# Mutating a nanobody against a YbjN domain protein

The target is a YbjN domain-containing protein from Pseudomonadota: MDSSDFIQVSDLRSLDKAIRKLGIEAIEGVENGVPVLTVTIGRTLFMATIHNQCLKLMYRLRESDQPGGVDFSNKWNMYNFMGTLIPFTDGYAMKHETLVSNGIVAGNLKDTLTCFAQSISKFQNEWFTLTT

The starting nanobody is: QVQLAESGGGLVQAGGSLRLSCAASGRAFIIIYMGWFRQAPGKERDFVAGINWDDGDTYYADSVKGRFTITRDNYKNTLYLQMDSLKPEDTAVYYCKGIAQGRGSFESYTVWGQGTLVTVSS

Computed backbone of the complex, before any changes:
């Protein structure tokens, strides 16, 4: 797949095919009874799916002993490009959503997945070093 | 899931040294990050040192820089903390913390060890 190729990613099957053609590992999974992909880049895993003509990416960090920090999340969202951080009572989710109703350039799909993986790694590093 | 087991704590004189270990064990897991926290009586649990398991980058709290060294053994899934030039202020329960992920899961999770007591007498 050439990085300049324009591709249609209208459903999970076409997304899976596109991701694999980019040389990125993806495994079919299920989230709340709905089929999704688990994408692997380096040691980072995240969910990818197509819903309402959007490419949706998601990652979860589950904390065993504390809720997600609102102040940390607000600061993250101010200063980080890829991945909106959402605090929960048992940790965090990071998400990124973009419209693909008219397709996507293959290089932009690759960059989106890669940047989201990089944001996950950055978040894990910044979160882990926080004083509780 | 993964379990963390610390060892190497004890009583030591000020100026002395100790080496802590934390072994990660379990089935079908990947370590993402590991590190050490400590909690002195009546205080909050504070970050001490951490290591990114993928690239080996290390991070230290200012209070321990130059005195403590964090290392890992990727093959044994074991984290180490070499503590030199110990001070009475280093007295605390030391906890191993990890971020781990199950194979095929987009969800990672934190895990804590039970803690090991380090007492530095003056």
């Amino acid at each position: 797949m050439d990085s300049s190729d324009f591709i249609q990613v209208s459903d999970l099957r076409s997304l899976d095919k596109a991701i694999r053609k980019l040389g990125i590992e993806a495994i079919e999974g299920v989230e709340n009874g709905v089929p999704v992909l688990t994408v692997t880049i380096g040691r980072t895993l995240f969910m990818a799916t197509i819903h309402n003509q959007c490419l949706k990416l998601m990652y979860r960090l589950r904390e065993s002993d504390q809720p997600g920090g609102v102040d940390f999340s607000n600061k993250w969202n101010m200063y980080n490009f890829m991945g909106t951080l959402i605090p929960f009572t048992d940790g965090y989710a990071m998400k990124h959503e973009t419209l693909v109703s008219n397709g996507i350039v293959a290089g932009n799909l690759k960059d989106t997945l890669t940047c989201f993986a990089q944001s996950i790694s950055k978040f894990q590093n910044e979160w882990f070093t926080l004083t509780t | 899931q993964v379990q963390l087991a610390e060892s190497g704590g004890g009583l030591v004189q000020a100026g002395g040294s100790l080496r802590l270990s934390c072994a990660a064990s379990g089935r079908a897991f990947i370590i993402i990050y590991m590190g050490w926290f400590r909690q002195a009586p009546g205080k909050e649990r504070d970050f001490v040192a951490g290591i990114n398991w993928d690239d080996g980058d290390t991070y230290y709290a200012d209070s321990v820089k130059g005195r403590f060294t964090i290392t890992r053994d990727n093959y044994k899934n074991t984290l180490y903390l070499q503590m030199d030039s110990l001070k009475p202020e280093d007295t605390a329960v030391y906890y191993c913390k990890g971020i781990a992920q199950g194979r095929g899961s987009f969800e990672s999770y934190t895990v804590w060890g039970q803690g090991t007591l380090v007492t530095v007498s003056s």

The nanobody's CDR3 runs along a target strand, pairing backbones with Arg60 and Arg62. Its CDR1, CDR2 and framework meet a target helix bearing Asn125, Phe128 and Thr129, and the loop residue Arg43. Numbering is sequential along each chain, with no antibody scheme. Every structure and outcome here is computed, and nothing was measured.

## 1. I99L

Ile99, in CDR3, rests against the target's Phe128. With leucine there, the mutant ranks better and becomes the current lead. Leu99 contacts target Leu61, Gln124 and Trp127, so branching farther from the backbone probably helps it reach between strand and helix.

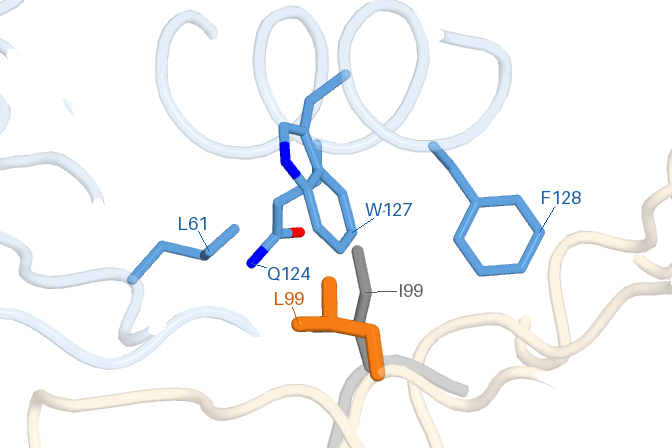
I99L beside target Leu61, Gln124, Trp127 and Phe128, with the old side chain gray, the new one orange and target residues blue. Dashes in these pictures mark polar contacts in a single prediction; a bond that most other predictions lack is treated as absent in the text.

## 2. E107L

Glu107 of CDR3 lies against target Arg60 and forms a salt bridge with Arg62. Leucine leaves the ranking about level, and the lead stands. It touches both arginines, whose nonpolar stems may compensate for the lost charge pair.

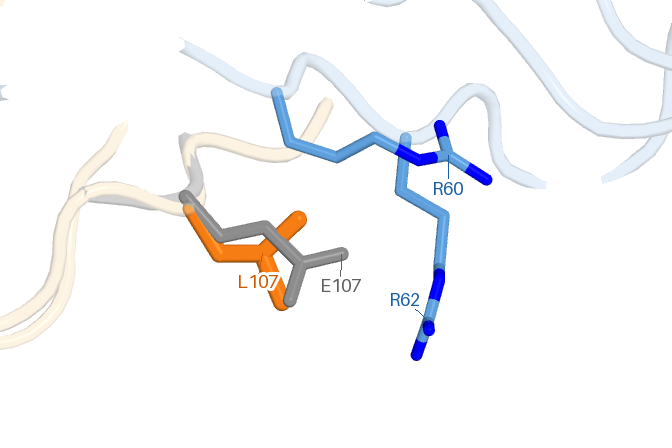
E107L with target Arg60 and Arg62.

## 3. M34P

Met34, in CDR1, only grazes target Phe128. Proline is predicted to weaken binding and is dropped. It grazes Phe128 too, but hydrogen bonds from binder Ile31 to target Arg43 and binder Tyr59 to target Asn125 disappear. Its ring may distort the backbone supporting these loops.

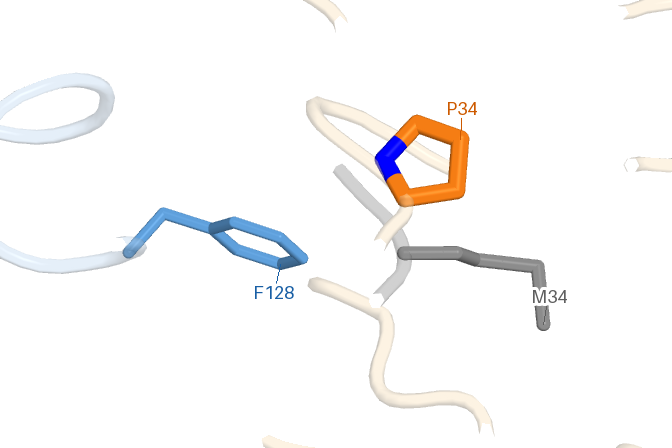
M34P near target Phe128.

## 4. Q101L/Y109D

In CDR3, Gln101 leans on target Leu45, while Tyr109 skims Arg62. The pair ranks worse and is discarded. Leu101 keeps the Leu45 contact and Asp109 gains a salt bridge to Arg62, but binder Thr110 loses contacts with target Glu63 and Ser64. Neither mutation can be blamed individually.

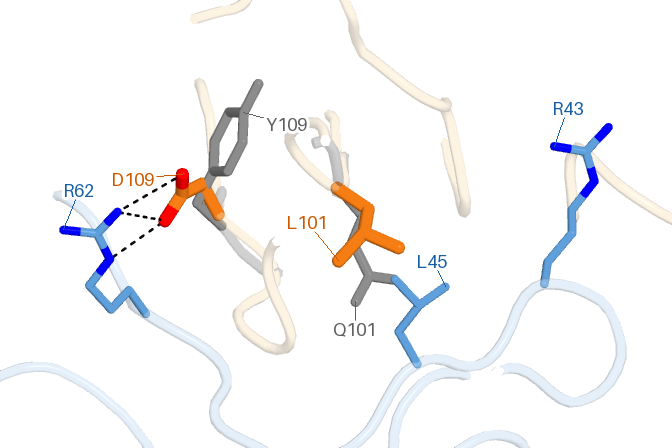
Q101L/Y109D with target Arg43, Leu45 and Arg62.

## 5. G98K/G104K

CDR3's Gly98 has little contact with target Phe128, and the backbone of Gly104 hydrogen-bonds to Thr38. Two lysines make no appreciable difference to the ranking, so the lead stays. The Thr38 bond goes and both lysines remain marginal, suggesting room for side chains but little for them to grip.

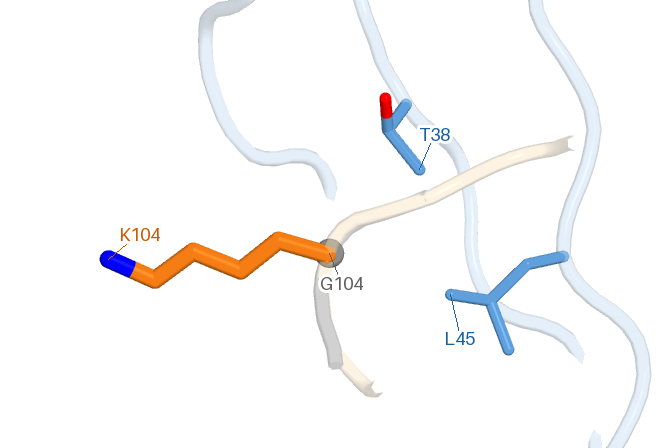
G104K beside target Thr38 and Leu45.

## 6. I30Y/L99P

Ile30 of CDR1 brushes target Arg43, while Leu99 sits among Leu61, Gln124 and Trp127. This mutant ranks far worse and is set aside. It cannot be placed reliably on the target, so there are no contacts to interpret. Proline could disrupt CDR3, though the tyrosine may also contribute.

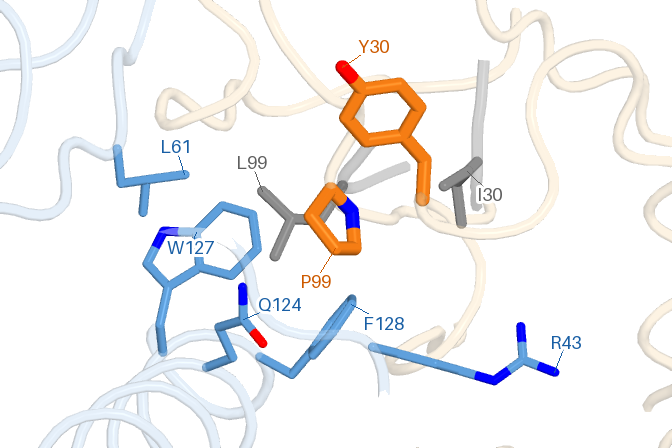
L99P and I30Y with target Arg43, Leu61, Gln124, Trp127 and Phe128.

## 7. K97S

Lys97, at the base of CDR3, lies across target Trp127 and Phe128. Shortening it to serine weakens predicted binding, so lysine stays. Ser97 scarcely reaches Phe128, and binder Leu99 also loses Trp127. Lysine's long, flexible chain appears to supply useful packing against these rings.

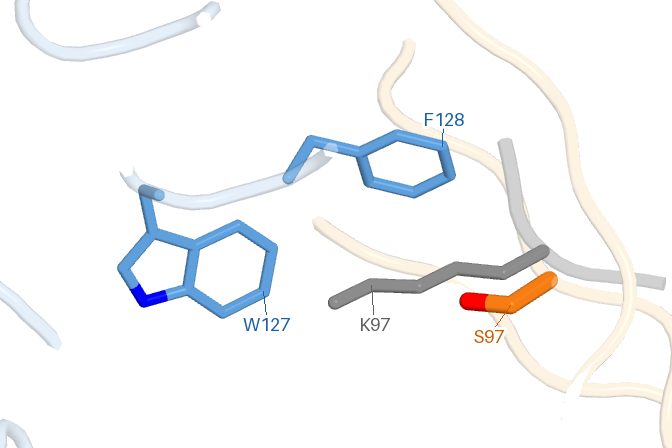
K97S with target Trp127 and Phe128.

## 8. S105V

Ser105 of CDR3 is at the fringe of target Thr38 and Leu45. The valine mutant ranks about the same and is not kept. Val105 merely brushes Leu45, probably burying too little surface to matter, and contacts gained elsewhere bring no clear benefit.

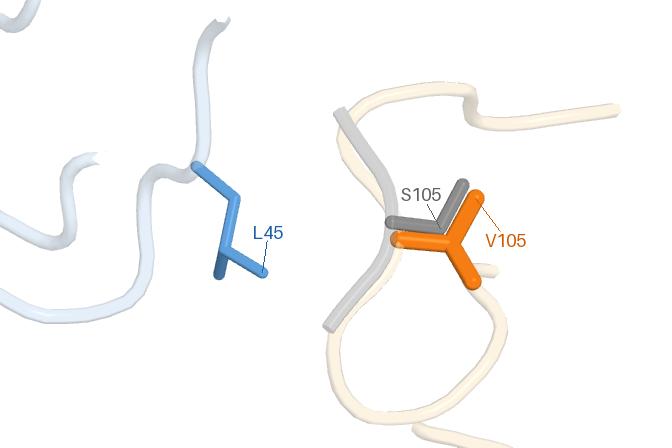
S105V near target Leu45.

## 9. E107V

The lead still has Glu107, touching target Arg60 and salt-bridged to Arg62. Valine is predicted to strengthen binding and is carried forward. It contacts both arginines, and binder Leu99 regains target Phe128. Since leucine touched the same arginines without benefit, hydrophobicity alone is an unlikely explanation. Valine's β-branching may favor the extended backbone that pairs with the target strand.

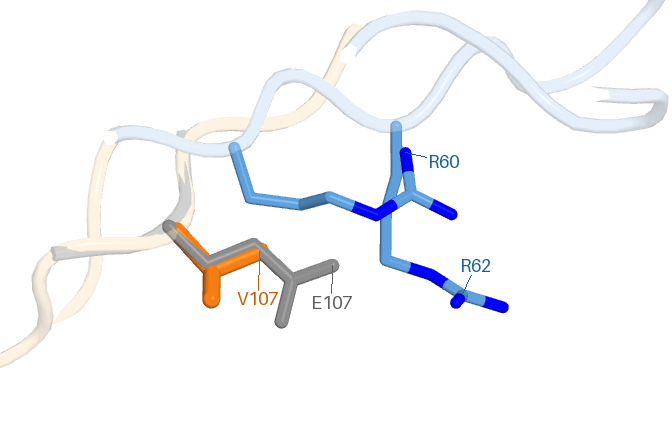
E107V with target Arg60 and Arg62.

## 10. G104I

In the current lead, Gly104 makes only glancing contact with target Thr38 and Leu45. Isoleucine has little effect on the ranking, and glycine remains. Ile104 approaches target Ile27 as well, but all its contacts are faint. As with lysine, the position seems tolerant.

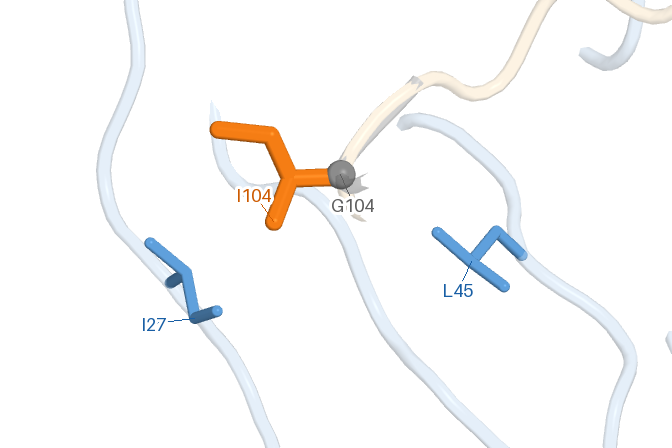
G104I near target Ile27 and Leu45.

## 11. G35P

Gly35, at the end of CDR1, hardly meets target Phe128. With proline the mutant ranks far worse and is abandoned. Pro35 does contact Phe128, but binder Phe37 loses that ring, Phe47 loses target Thr129, and binder Arg45 loses its backbone pairing with Thr132. Proline may crowd the helix or distort the nanobody's strand.

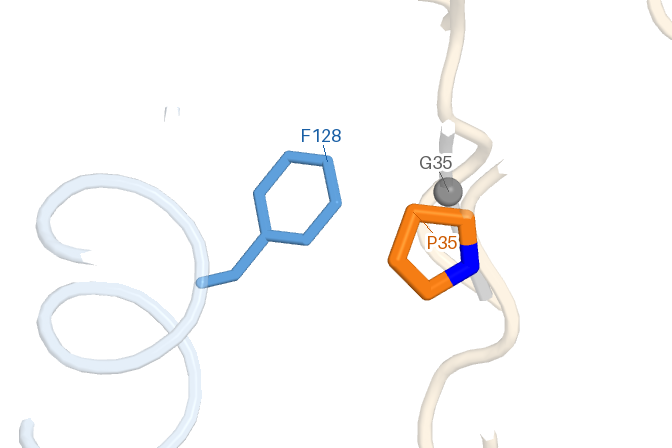
G35P beside target Phe128.

## 12. F106L

Phe106 of CDR3 nestles among target Glu31, Phe46, Met47 and Met58, and pairs its backbone with Arg60. Predicted binding weakens with leucine, leaving the lead unchanged. Leu106 contacts only Thr38 and Met47, and its backbone pairing is gone. The larger ring probably fills this site and holds the loop in register.

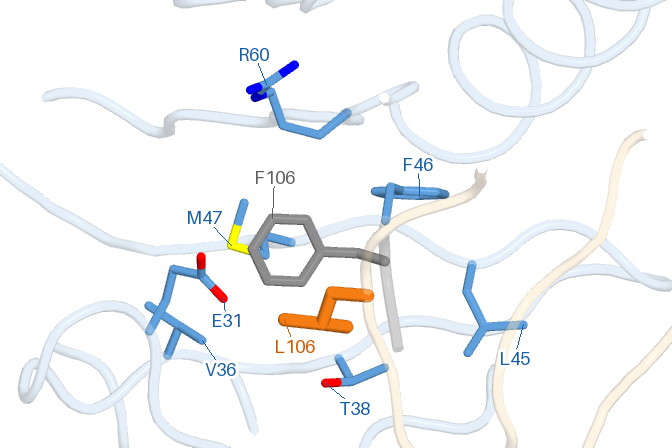
F106L among target Glu31, Val36, Thr38, Leu45, Phe46, Met47 and Arg60.

## 13. Y33I

Tyr33, in CDR1, covers target Gln124, Asn125 and Phe128. The isoleucine mutant ranks better and takes over as lead. Ile33 retains Gln124 and Phe128, while binder Phe37 gains target Thr129 and binder Asp46 hydrogen-bonds to Thr131. A smaller side chain may let the helix settle against the framework.

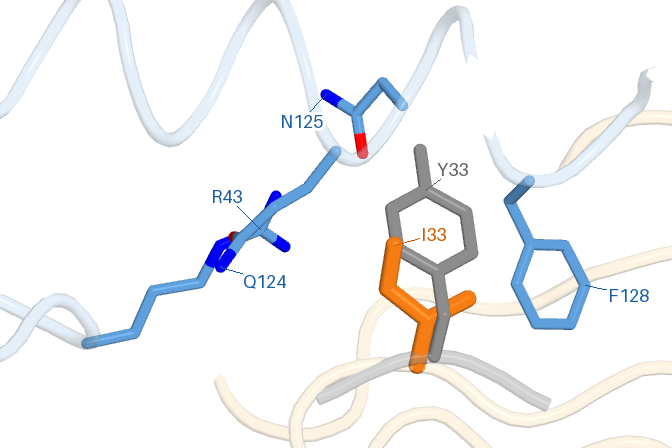
Y33I with target Arg43, Gln124, Asn125 and Phe128.

## 14. K97W/Q101L

Lys97 contacts target Trp127 and Phe128, also hydrogen-bonding to the latter's backbone, while Gln101 skims Leu45. Together the mutations rank far worse, and neither is kept. Trp97 touches both rings without the hydrogen bond, Leu101 meets Leu45, and binder Phe37 loses target Phe128 and Thr129. Tryptophan's bulk may displace the helix, but Q101L, also present in mutant 4, could share responsibility.

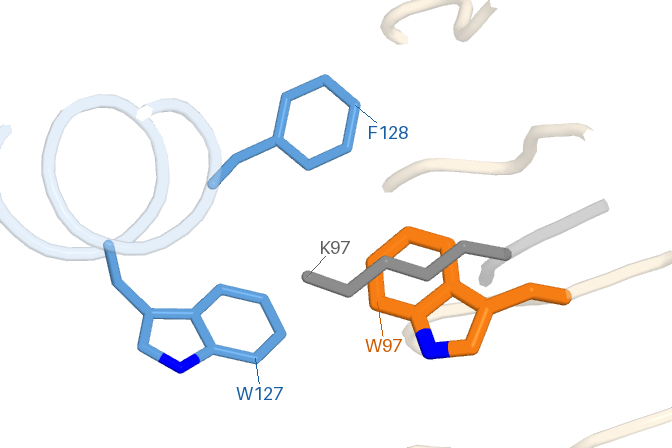
K97W with target Trp127 and Phe128.

## 15. S108D/T110V

In CDR3, Ser108 hydrogen-bonds to target Tyr59 and pairs backbones with Arg60 and Arg62. Thr110 pairs with Arg62 and touches Trp127. The double mutant is predicted to strengthen binding and becomes the lead. The backbone pairing survives, Asp108 bonds to target Gln124 as well as Tyr59, and Val110 contacts Glu63 alongside Trp127. Carboxylate hydrogen bonding, nonpolar packing or both could be responsible.

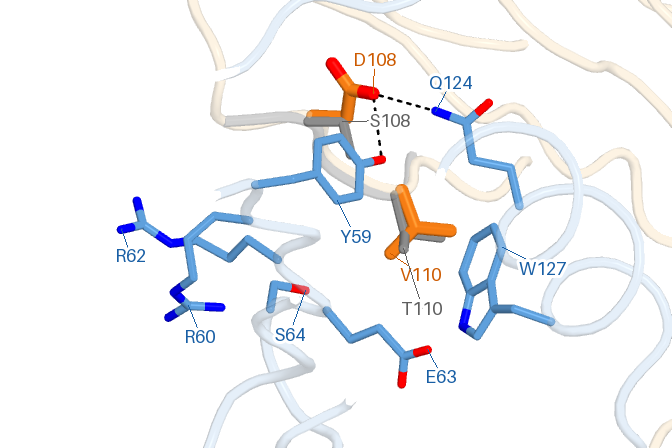
S108D/T110V with target Tyr59, Arg60, Arg62, Glu63, Ser64, Gln124 and Trp127.

## What this target wants

The best design, Y33I/I99L/E107V/S108D/T110V, ranks far better than the start and has a confidently predicted interface: QVQLAESGGGLVQAGGSLRLSCAASGRAFIIIIMGWFRQAPGKERDFVAGINWDDGDTYYADSVKGRFTITRDNYKNTLYLQMDSLKPEDTAVYYCKGLAQGRGSFVDYVVWGQGTLVTVSS

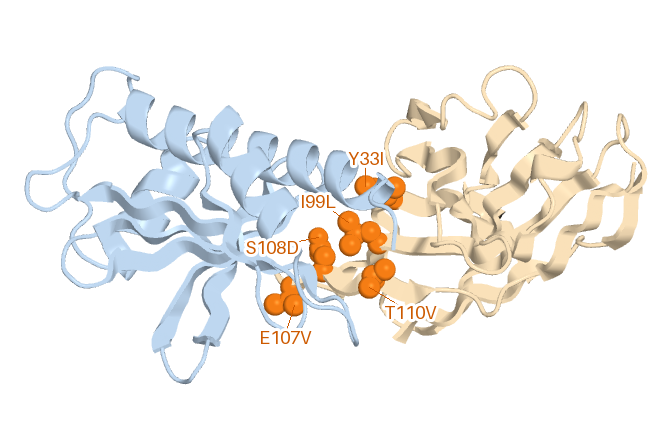
The final complex, with the target pale blue, the nanobody pale orange and side chains that differ from the start as orange spheres.

Along the target strand, the predictions favor a CDR3 that pairs backbones with Arg60 and Arg62. They prefer an aromatic ring at binder position 106 and a compact, β-branched valine at 107, even over a salt bridge. Aspartate at 108 and valine at 110 are supported as a pair.

At the target helix, they favor leucine at binder position 99, isoleucine at 33 and the slender lysine at 97, with framework Phe37 and Phe47 against target Phe128 and Thr129. Binder positions 104 and 105 appear tolerant but offer little.

The predictions argue against proline at binder position 34 or 35, shrinking Lys97 or Phe106, and the combinations I30Y/L99P, Q101L/Y109D and K97W/Q101L. A new local contact appears to be worth little if it costs the framework its hold on the helix.